Engineer: A histidine sits on a strand of our target, a Paenibacillus lipoprotein, among hydrophobic and charged neighbors. We have a 66-residue minibinder for that surface.

The target is: MKKYGLMLGMLLILILSACSQKEELPPYADSLTGSSEVLIRQEEASRTITDEQELSAMIAILNQGKSIEVPEEAQGINPATAKEAVLMHFPKVDLVYIGDGHVLSGLDGTYYEVPQDIEDYLKVK

The starting binder is: SLEEEILEAIEKEGGVKDPMRFRHIAREKLDENGVSLEEQVKIIDRLWKYYRKYLKYKELLKELEQ

Computed backbone of the complex, before any changes:
């Protein structure tokens, strides 16, 4: 009876640790929370997203961001000048999509990889 | 003016060549003053265009002095 309590305690600790690992969010996630709008800009075209469902889905994708080393396409170039670069101007943070699931965070200047599904929300036409 | 304050903050940093750092400095001033997102982007884009020209002009003047 007593040794089963220890085994259950160890199992509960493992479960809690796994949950904590799955909930690790990128540093910009706090800045995205509660956003009621985002301005999407590519070159001279822009669009403002205010739909709550669209914003929630977009933020959920961005919150899957994992830090990466500087992408090859960003080395020796200015990401803000790339034709495919898309500014996501949120109320508290700027994020720049540079293609292939790569996002530059204006919070800390770090690059992140997100699901390419984010592209469904970045059309300015 | 607020735009002059932004440019003063940029020059306090010794000038800025990185557009993301320029944008960061500019939006801090604009956020503090409650400027809408749409107006922020317009102001930042305009200031960056002028600042890039200023940087190119400075580089040209340095070459002419040689």
């Amino acid at each position: 009876m007593k040794k089963y309590g220890l085994m259950l305690g160890m199992l509960l600790i493992l479960i809690l640790s796994a949950c904590s690992q799955k909930e690790e969010l990128p540093p910009y996630a706090d800045s995205l929370t509660g956003s009621s709008e985002v301005l999407i800009r590519q070159e001279e075209a822009s669009r403002t997203i205010t739909d709550e469902q669209e914003l929630s889905a977009m933020i959920a994708i961005l919150n899957q961001g994992k830090s990466i080393e500087v992408p090859e396409e960003a080395q020796g170039i200015n990401p803000a000048t790339a034709k495919e670069a898309v500014l996501m101007h949120f109320p508290k943070v700027d994020l720049v999509y540079i293609g292939d699931g790569h996002v530059l965070s204006g919070l800390d200047g770090t690059y992140y990889e997100v699901p390419q599904d984010i592209e469904d929300y970045l059309k300015v036409k | 003016s607020l735009e002059e304050e932004i440019l003063e903050a940029i020059e306090k940093e010794g000038g800025v060549k990185d557009p993301m750092r320029f944008r960061h400095i500019a939006r801090e001033k604009l956020d503090e003053n409650g400027v809408s997102l749409e107006e922020q982007v317009k102001i930042i884009d305009r200031l960056w265009k002028y600042y890039r020209k200023y940087l190119k002009y400075k580089e040209l003047l340095k070459e002419l002095e040689q």

How do they meet?

Analyst: Every structure and binding outcome here is predicted, and nothing is measured. From the binder's second helix, Arg23 and Arg27 form salt bridges with target Asp94, while Met20 rests against target Val96 and Leu104. From its third, Leu37, Gln40 and Val41 surround that histidine, target His89, and Asp45 pairs with target Arg41. Each design is made from and compared with the incumbent, the best so far.

Engineer: What about the binder substitutions Lys17 to Gly, Arg23 to Gln, Arg27 to Met and Lys49 to Glu?

Analyst: The design ranks worse, and its placement is uncertain. Replacing both arginines removes the charges paired with target Asp94, a plausible cause.

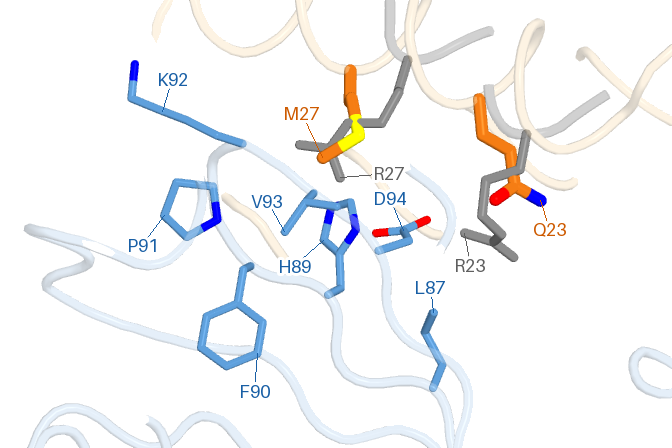
Arg27 to Met and Arg23 to Gln near target His89 and Asp94, with old side chains gray, new ones orange and target residues blue. In every panel, a dashed line is a polar contact in that particular model; the discussion ignores those that don't recur across predictions.

Engineer: Leu7 to Phe, His24 to Gln, Leu37 to Pro and Val41 to Phe?

Analyst: Predicted to bind far worse, with no reliable pose. Proline may distort the third helix where Leu37 meets target His89 and Phe90.

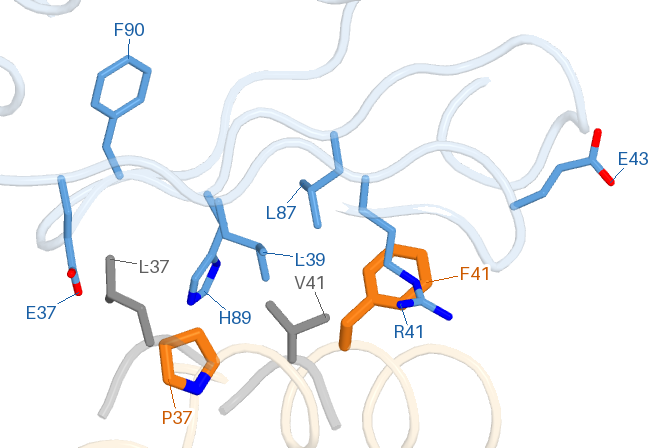
Leu37 to Pro and Val41 to Phe near target Leu39 and His89.

Engineer: Pro19 to Ile, Arg27 to Ala, Leu37 to Tyr and Val41 to Glu?

Analyst: The calculation strongly disfavors it and settles on no pose. All these positions touch the target, and alanine cannot make Arg27's hydrogen bonds to the backbone of target Phe90 and Pro91.

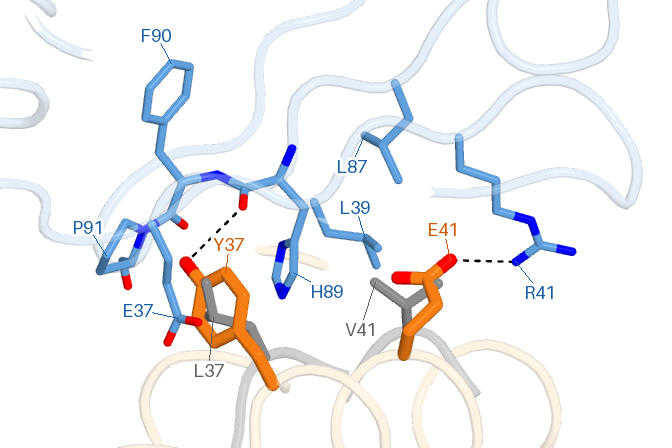
Leu37 to Tyr and Val41 to Glu near target Glu37, Leu39 and His89.

Engineer: Glu13 to Gln, Asp31 to Asn, Tyr57 to Glu and Lys58 to Gln?

Analyst: It ranks worse, with doubtful placement. Of these residues only Asp31 even grazes the target, at Pro91, so contacts explain little.

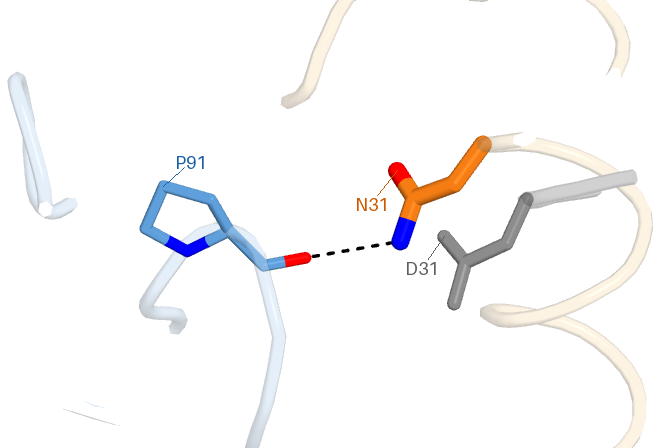
Asp31 to Asn near target Pro91.

Engineer: Met20 to Phe, Arg27 to Ala, Val41 to Glu and Lys58 to Gln?

Analyst: These are predicted to impair binding greatly. Alanine again gives up Arg27's bonds to the target backbone and Asp94, but without a dependable pose, blame is hard to assign.

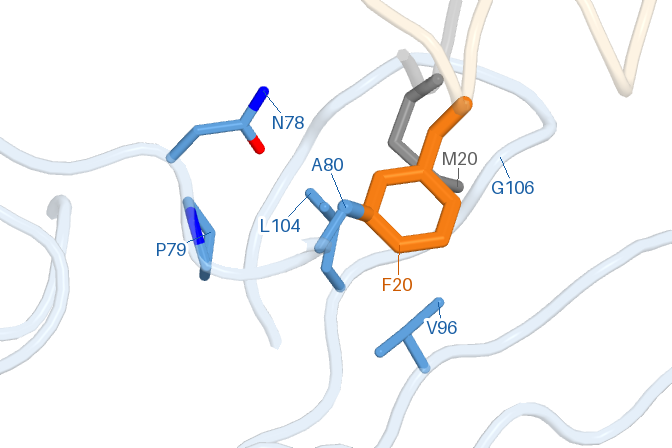
Met20 to Phe near target Ala80, Val96 and Leu104.

Engineer: Pro19 to Ser, His24 to Arg, Lys58 to Gln and Lys62 to Glu?

Analyst: Predicted to bind worse, in no clear orientation. Pro19 lies against target Asn78 and Ala80, and serine may offer too little nonpolar surface there.

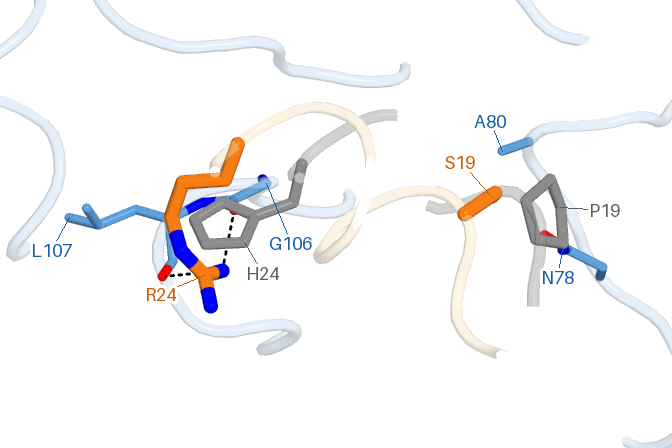
Pro19 to Ser and His24 to Arg near target Asn78, Ala80 and Gly106.

Engineer: Pro19 to Val, Met20 to Ser, Arg27 to Leu and Leu37 to Arg?

Analyst: This ranks far worse, and the pose is unresolved. Hydrophobic contacts at binder positions 20 and 37 turn polar while Arg27's hydrogen bonding disappears, which probably weakens both helices' hold.

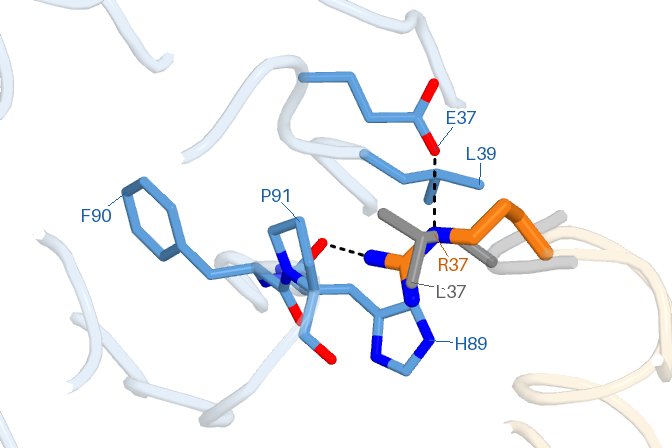
Leu37 to Arg near target Glu37, Leu39 and His89.

Engineer: Arg27 to His, Val41 to Glu, Lys49 to Glu and Lys62 to Glu?

Analyst: The calculation favors this design, which becomes the incumbent with all four. His27 keeps the arginine's backbone bonds and hydrogen-bonds to target His89 and Asp94, replacing a salt bridge. Glu41 retains valine's contact with target Leu39 and His89, adding a hydrogen bond to His89 and a salt bridge to Arg41, despite nearing the like-charged Asp94. Binder Asp31 now pairs with target Lys92, while Glu49 and Glu62 make no steady contact. Glu41 also appears in disfavored designs with Ala27, so its value may depend on its partners.

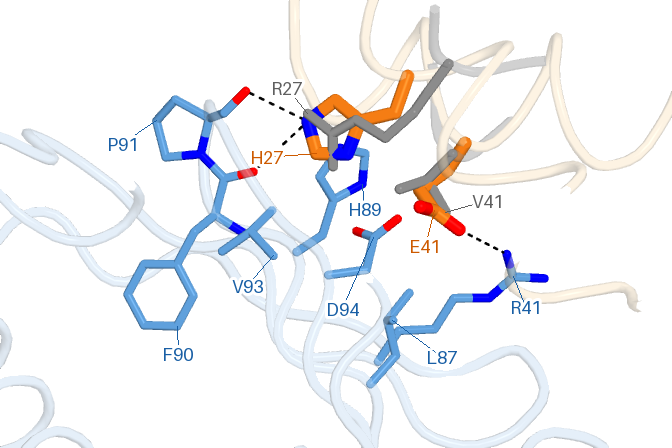
Arg27 to His and Val41 to Glu near target Arg41, His89 and Asp94.

Engineer: Ala9 to Ile, Met20 to Phe, His24 to Met and Tyr50 to Glu?

Analyst: Predicted to bind far better, so all four carry forward. Met20 touches target Ala80 and Val96 in the previous incumbent, and Phe20 extends that to Asp94, Leu104, Ser105 and Gly106. A broad ring plausibly covers this patch better, although it does not rescue the earlier Ala27 design. Met24 settles against target Val93, Asp94 and Gly106, where histidine only skims the Gly106 loop. Binder Asp18 gains a hydrogen bond to target Asn78. Ile9 and Glu50 have no lasting contact, and no substitution earns sole credit.

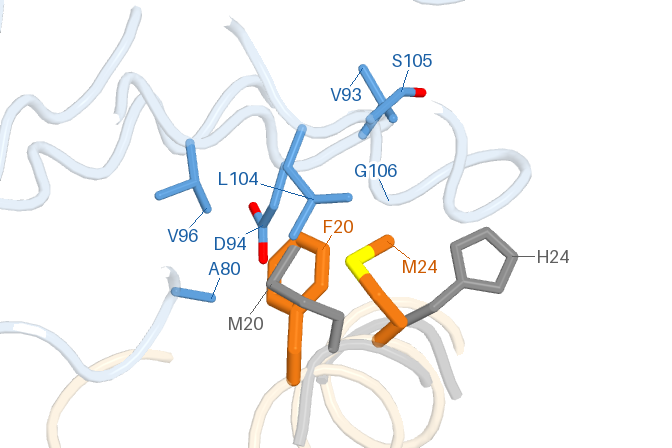
Met20 to Phe and His24 to Met near target Val96, Leu104 and Gly106.

Engineer: Asp18 to Asn, Phe20 to Leu, Arg23 to Lys and Met24 to Ile?

Analyst: It ranks far worse, with no trustworthy pose. Though these look conservative, leucine lacks the ring's breadth, and lysine may not reproduce Arg23's fit against target Leu87 and Asp94.

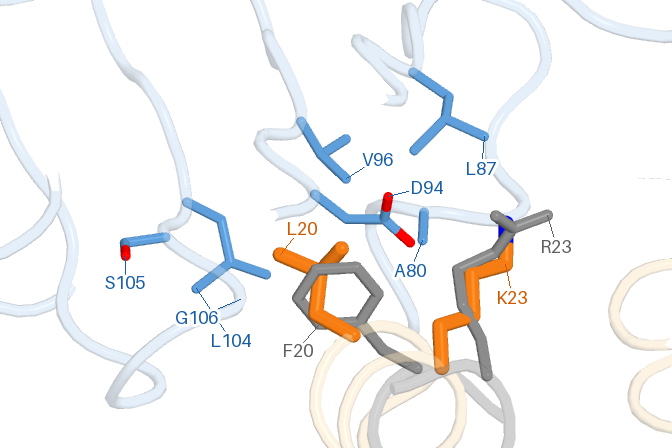
Phe20 to Leu and Arg23 to Lys near target Leu87, Asp94 and Val96.

Engineer: Phe22 to Leu, Arg52 to Glu, Tyr57 to Glu and Leu60 to Lys?

Analyst: They are predicted to stabilize the complex, making this the incumbent. None steadily touches the target, before or after. Binder Asp31 nestles against target Lys92, and Phe20 and Met24 leave target Asp94, but these shifts do not clearly explain the gain.

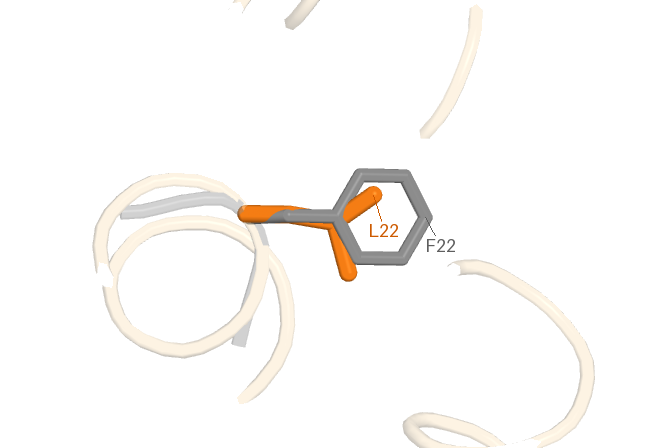
Phe22 to Leu, with no target residue close enough to draw.

Engineer: Pro19 to Asp, Phe20 to Leu, Gln40 to Phe and Asp45 to Glu?

Analyst: Predicted to destabilize the complex greatly. Asp19 loses proline's contact with target Thr81, and Leu20 misses target Ala80 and Ser105. Phe40 still touches target His89 but cannot make glutamine's hydrogen bond, and binder His27 loses that histidine too. Glu45 keeps the charge yet drops the salt bridge to target Arg41, suggesting that length matters.

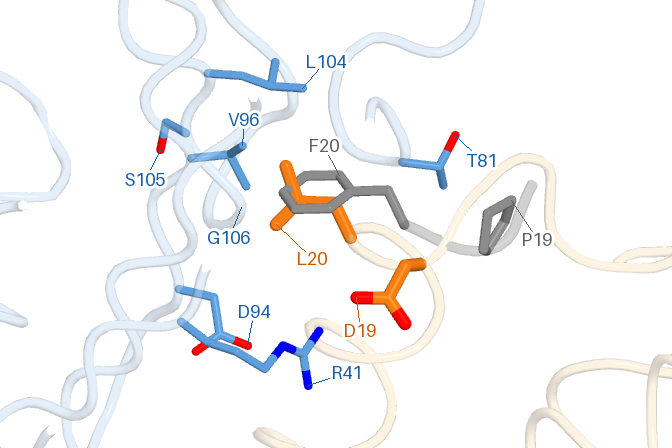
Phe20 to Leu and Pro19 to Asp near target Thr81, Val96 and Leu104.

Engineer: Asp31 to Lys, Leu37 to Val, Glu41 to Lys and Asp45 to Tyr?

Analyst: Strongly disfavored by the calculation, with placement uncertain. The acids paired with target Lys92 and Arg41 are gone, and the new lysines would likely repel those residues.

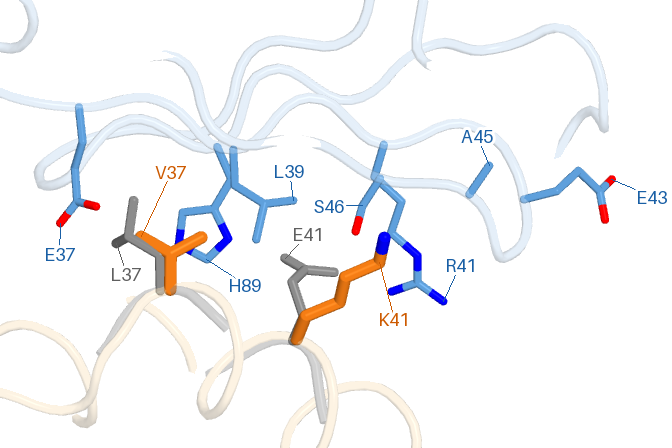
Leu37 to Val and Glu41 to Lys near target Leu39, Arg41 and His89, overlaid on the earlier design's pose.

Engineer: Arg23 to Glu, Leu37 to Lys, Glu38 to Gln and Asp45 to Glu?

Analyst: The design is predicted to bind far worse and finds no firm pose. Glu23 would face target Asp94 with like charge, and Lys37 would bring a charge to leucine's contact with target Val38 and Leu39.

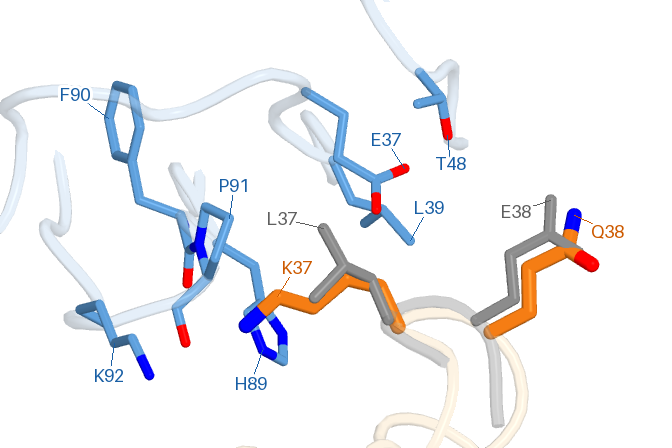
Leu37 to Lys and Glu38 to Gln near target Glu37, Leu39 and His89, overlaid on the earlier design's pose.

Engineer: Phe20 to Met, Met24 to Lys, His27 to Arg and Glu41 to Leu?

Analyst: It ranks far worse, without a credible pose. The ring at binder position 20 goes, along with the His27 and Glu41 pair that bonds to target His89, and either loss could matter.

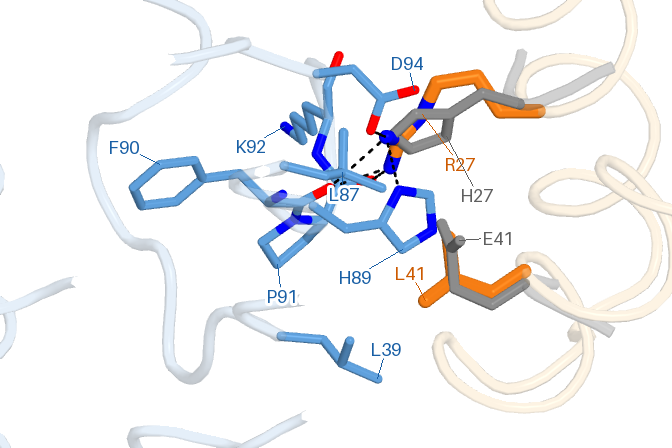
His27 to Arg and Glu41 to Leu near target Leu39, His89 and Asp94.

Engineer: Asp18 to Glu, Met24 to Leu, Leu37 to Thr and Gln40 to Tyr?

Analyst: These are predicted to impair binding severely, leaving the pose in doubt. Threonine offers less nonpolar surface to target Leu39, and bulky tyrosine may not reproduce Gln40's bond to target His89.

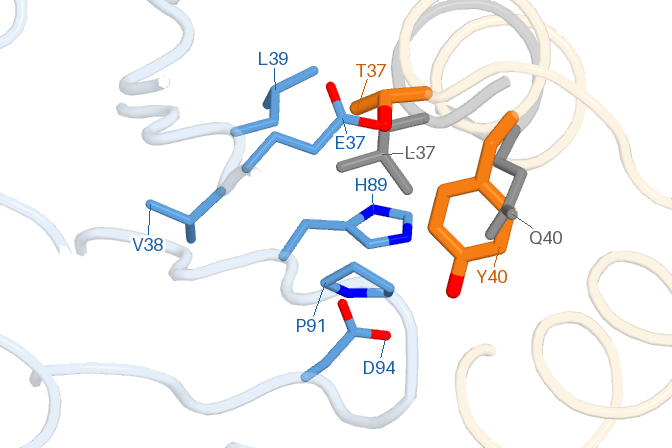
Leu37 to Thr and Gln40 to Tyr near target Leu39 and His89, overlaid on the earlier design's pose.

Engineer: Phe20 to Leu, His27 to Phe, Leu37 to Gln and Gln40 to Asn?

Analyst: The calculation strongly disfavors this, and no pose is convincing. Phe27 keeps a ring but lacks histidine's hydrogen-bonding nitrogens, while shorter Asn40 may not reach target His89.

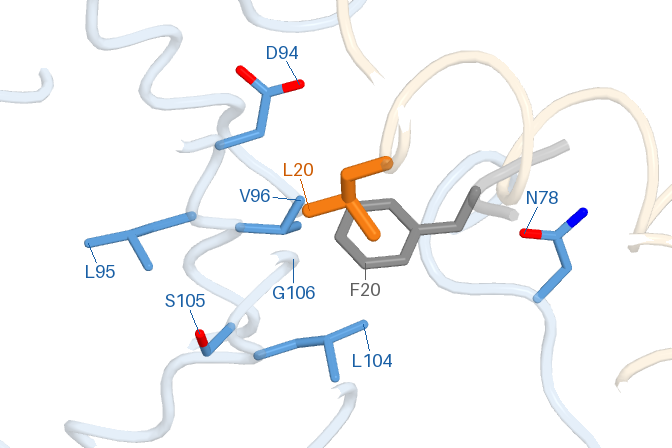
Phe20 to Leu near target Val96, Leu104 and Gly106.

Engineer: Phe20 to Asn, Leu37 to Gly, Glu38 to Arg and Gln40 to Thr?

Analyst: Predicted to bind far worse, again without secure placement. Losing Phe20 and Leu37 probably strips a hydrophobic anchor from each contacting helix.

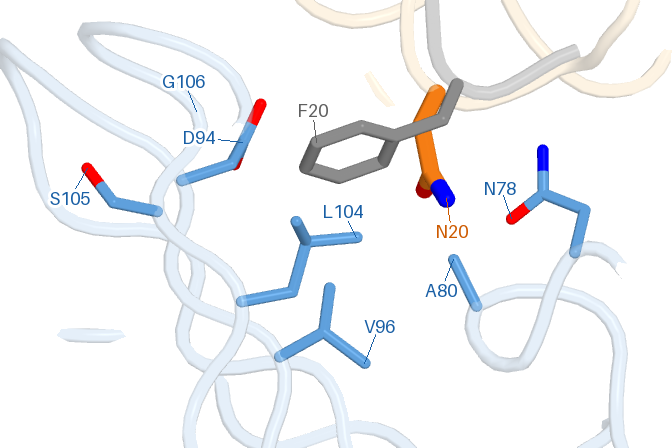
Phe20 to Asn near target Ala80, Val96 and Leu104, overlaid on the earlier design's pose.

Engineer: Which design is best overall?

Analyst: The incumbent that adds Leu22, Glu52, Glu57 and Lys60 to the sets that introduce His27 and Met24. It ranks far better than the start, with a confidently predicted interface.

Its sequence is: SLEEEILEIIEKEGGVKDPFRLRMIAHEKLDENGVSLEEQEKIIDRLWEEYEKYLKEKEKLEELEQ

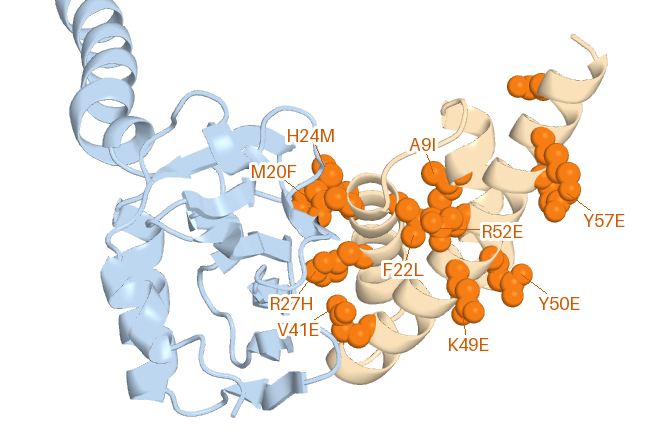
The final complex, with the target pale blue, the binder pale orange and side chains that differ from the start as orange spheres.

Engineer: So what does this target want?

Analyst: The predictions favor hydrogen-bonding side chains around target His89, supplied by binder His27, Gln40 and Glu41. Hydrophobic anchors flank them: the ring of Phe20 over target Val96 and Leu104, and Leu37 against target Val38 and Leu39. Complementary charges pair binder Arg23 with target Asp94, Asp31 with target Lys92, and Glu41 and Asp45 with target Arg41. Binder Asp18, Pro19 and Met24 cover the edge at target Asn78, Thr81 and Gly106.

Because substitutions come in groups, individual preferences remain inferences. The predictions argue against shrinking Phe20, replacing Leu37 or Gln40, putting a purely nonpolar side chain at binder position 27, or reversing the paired charges.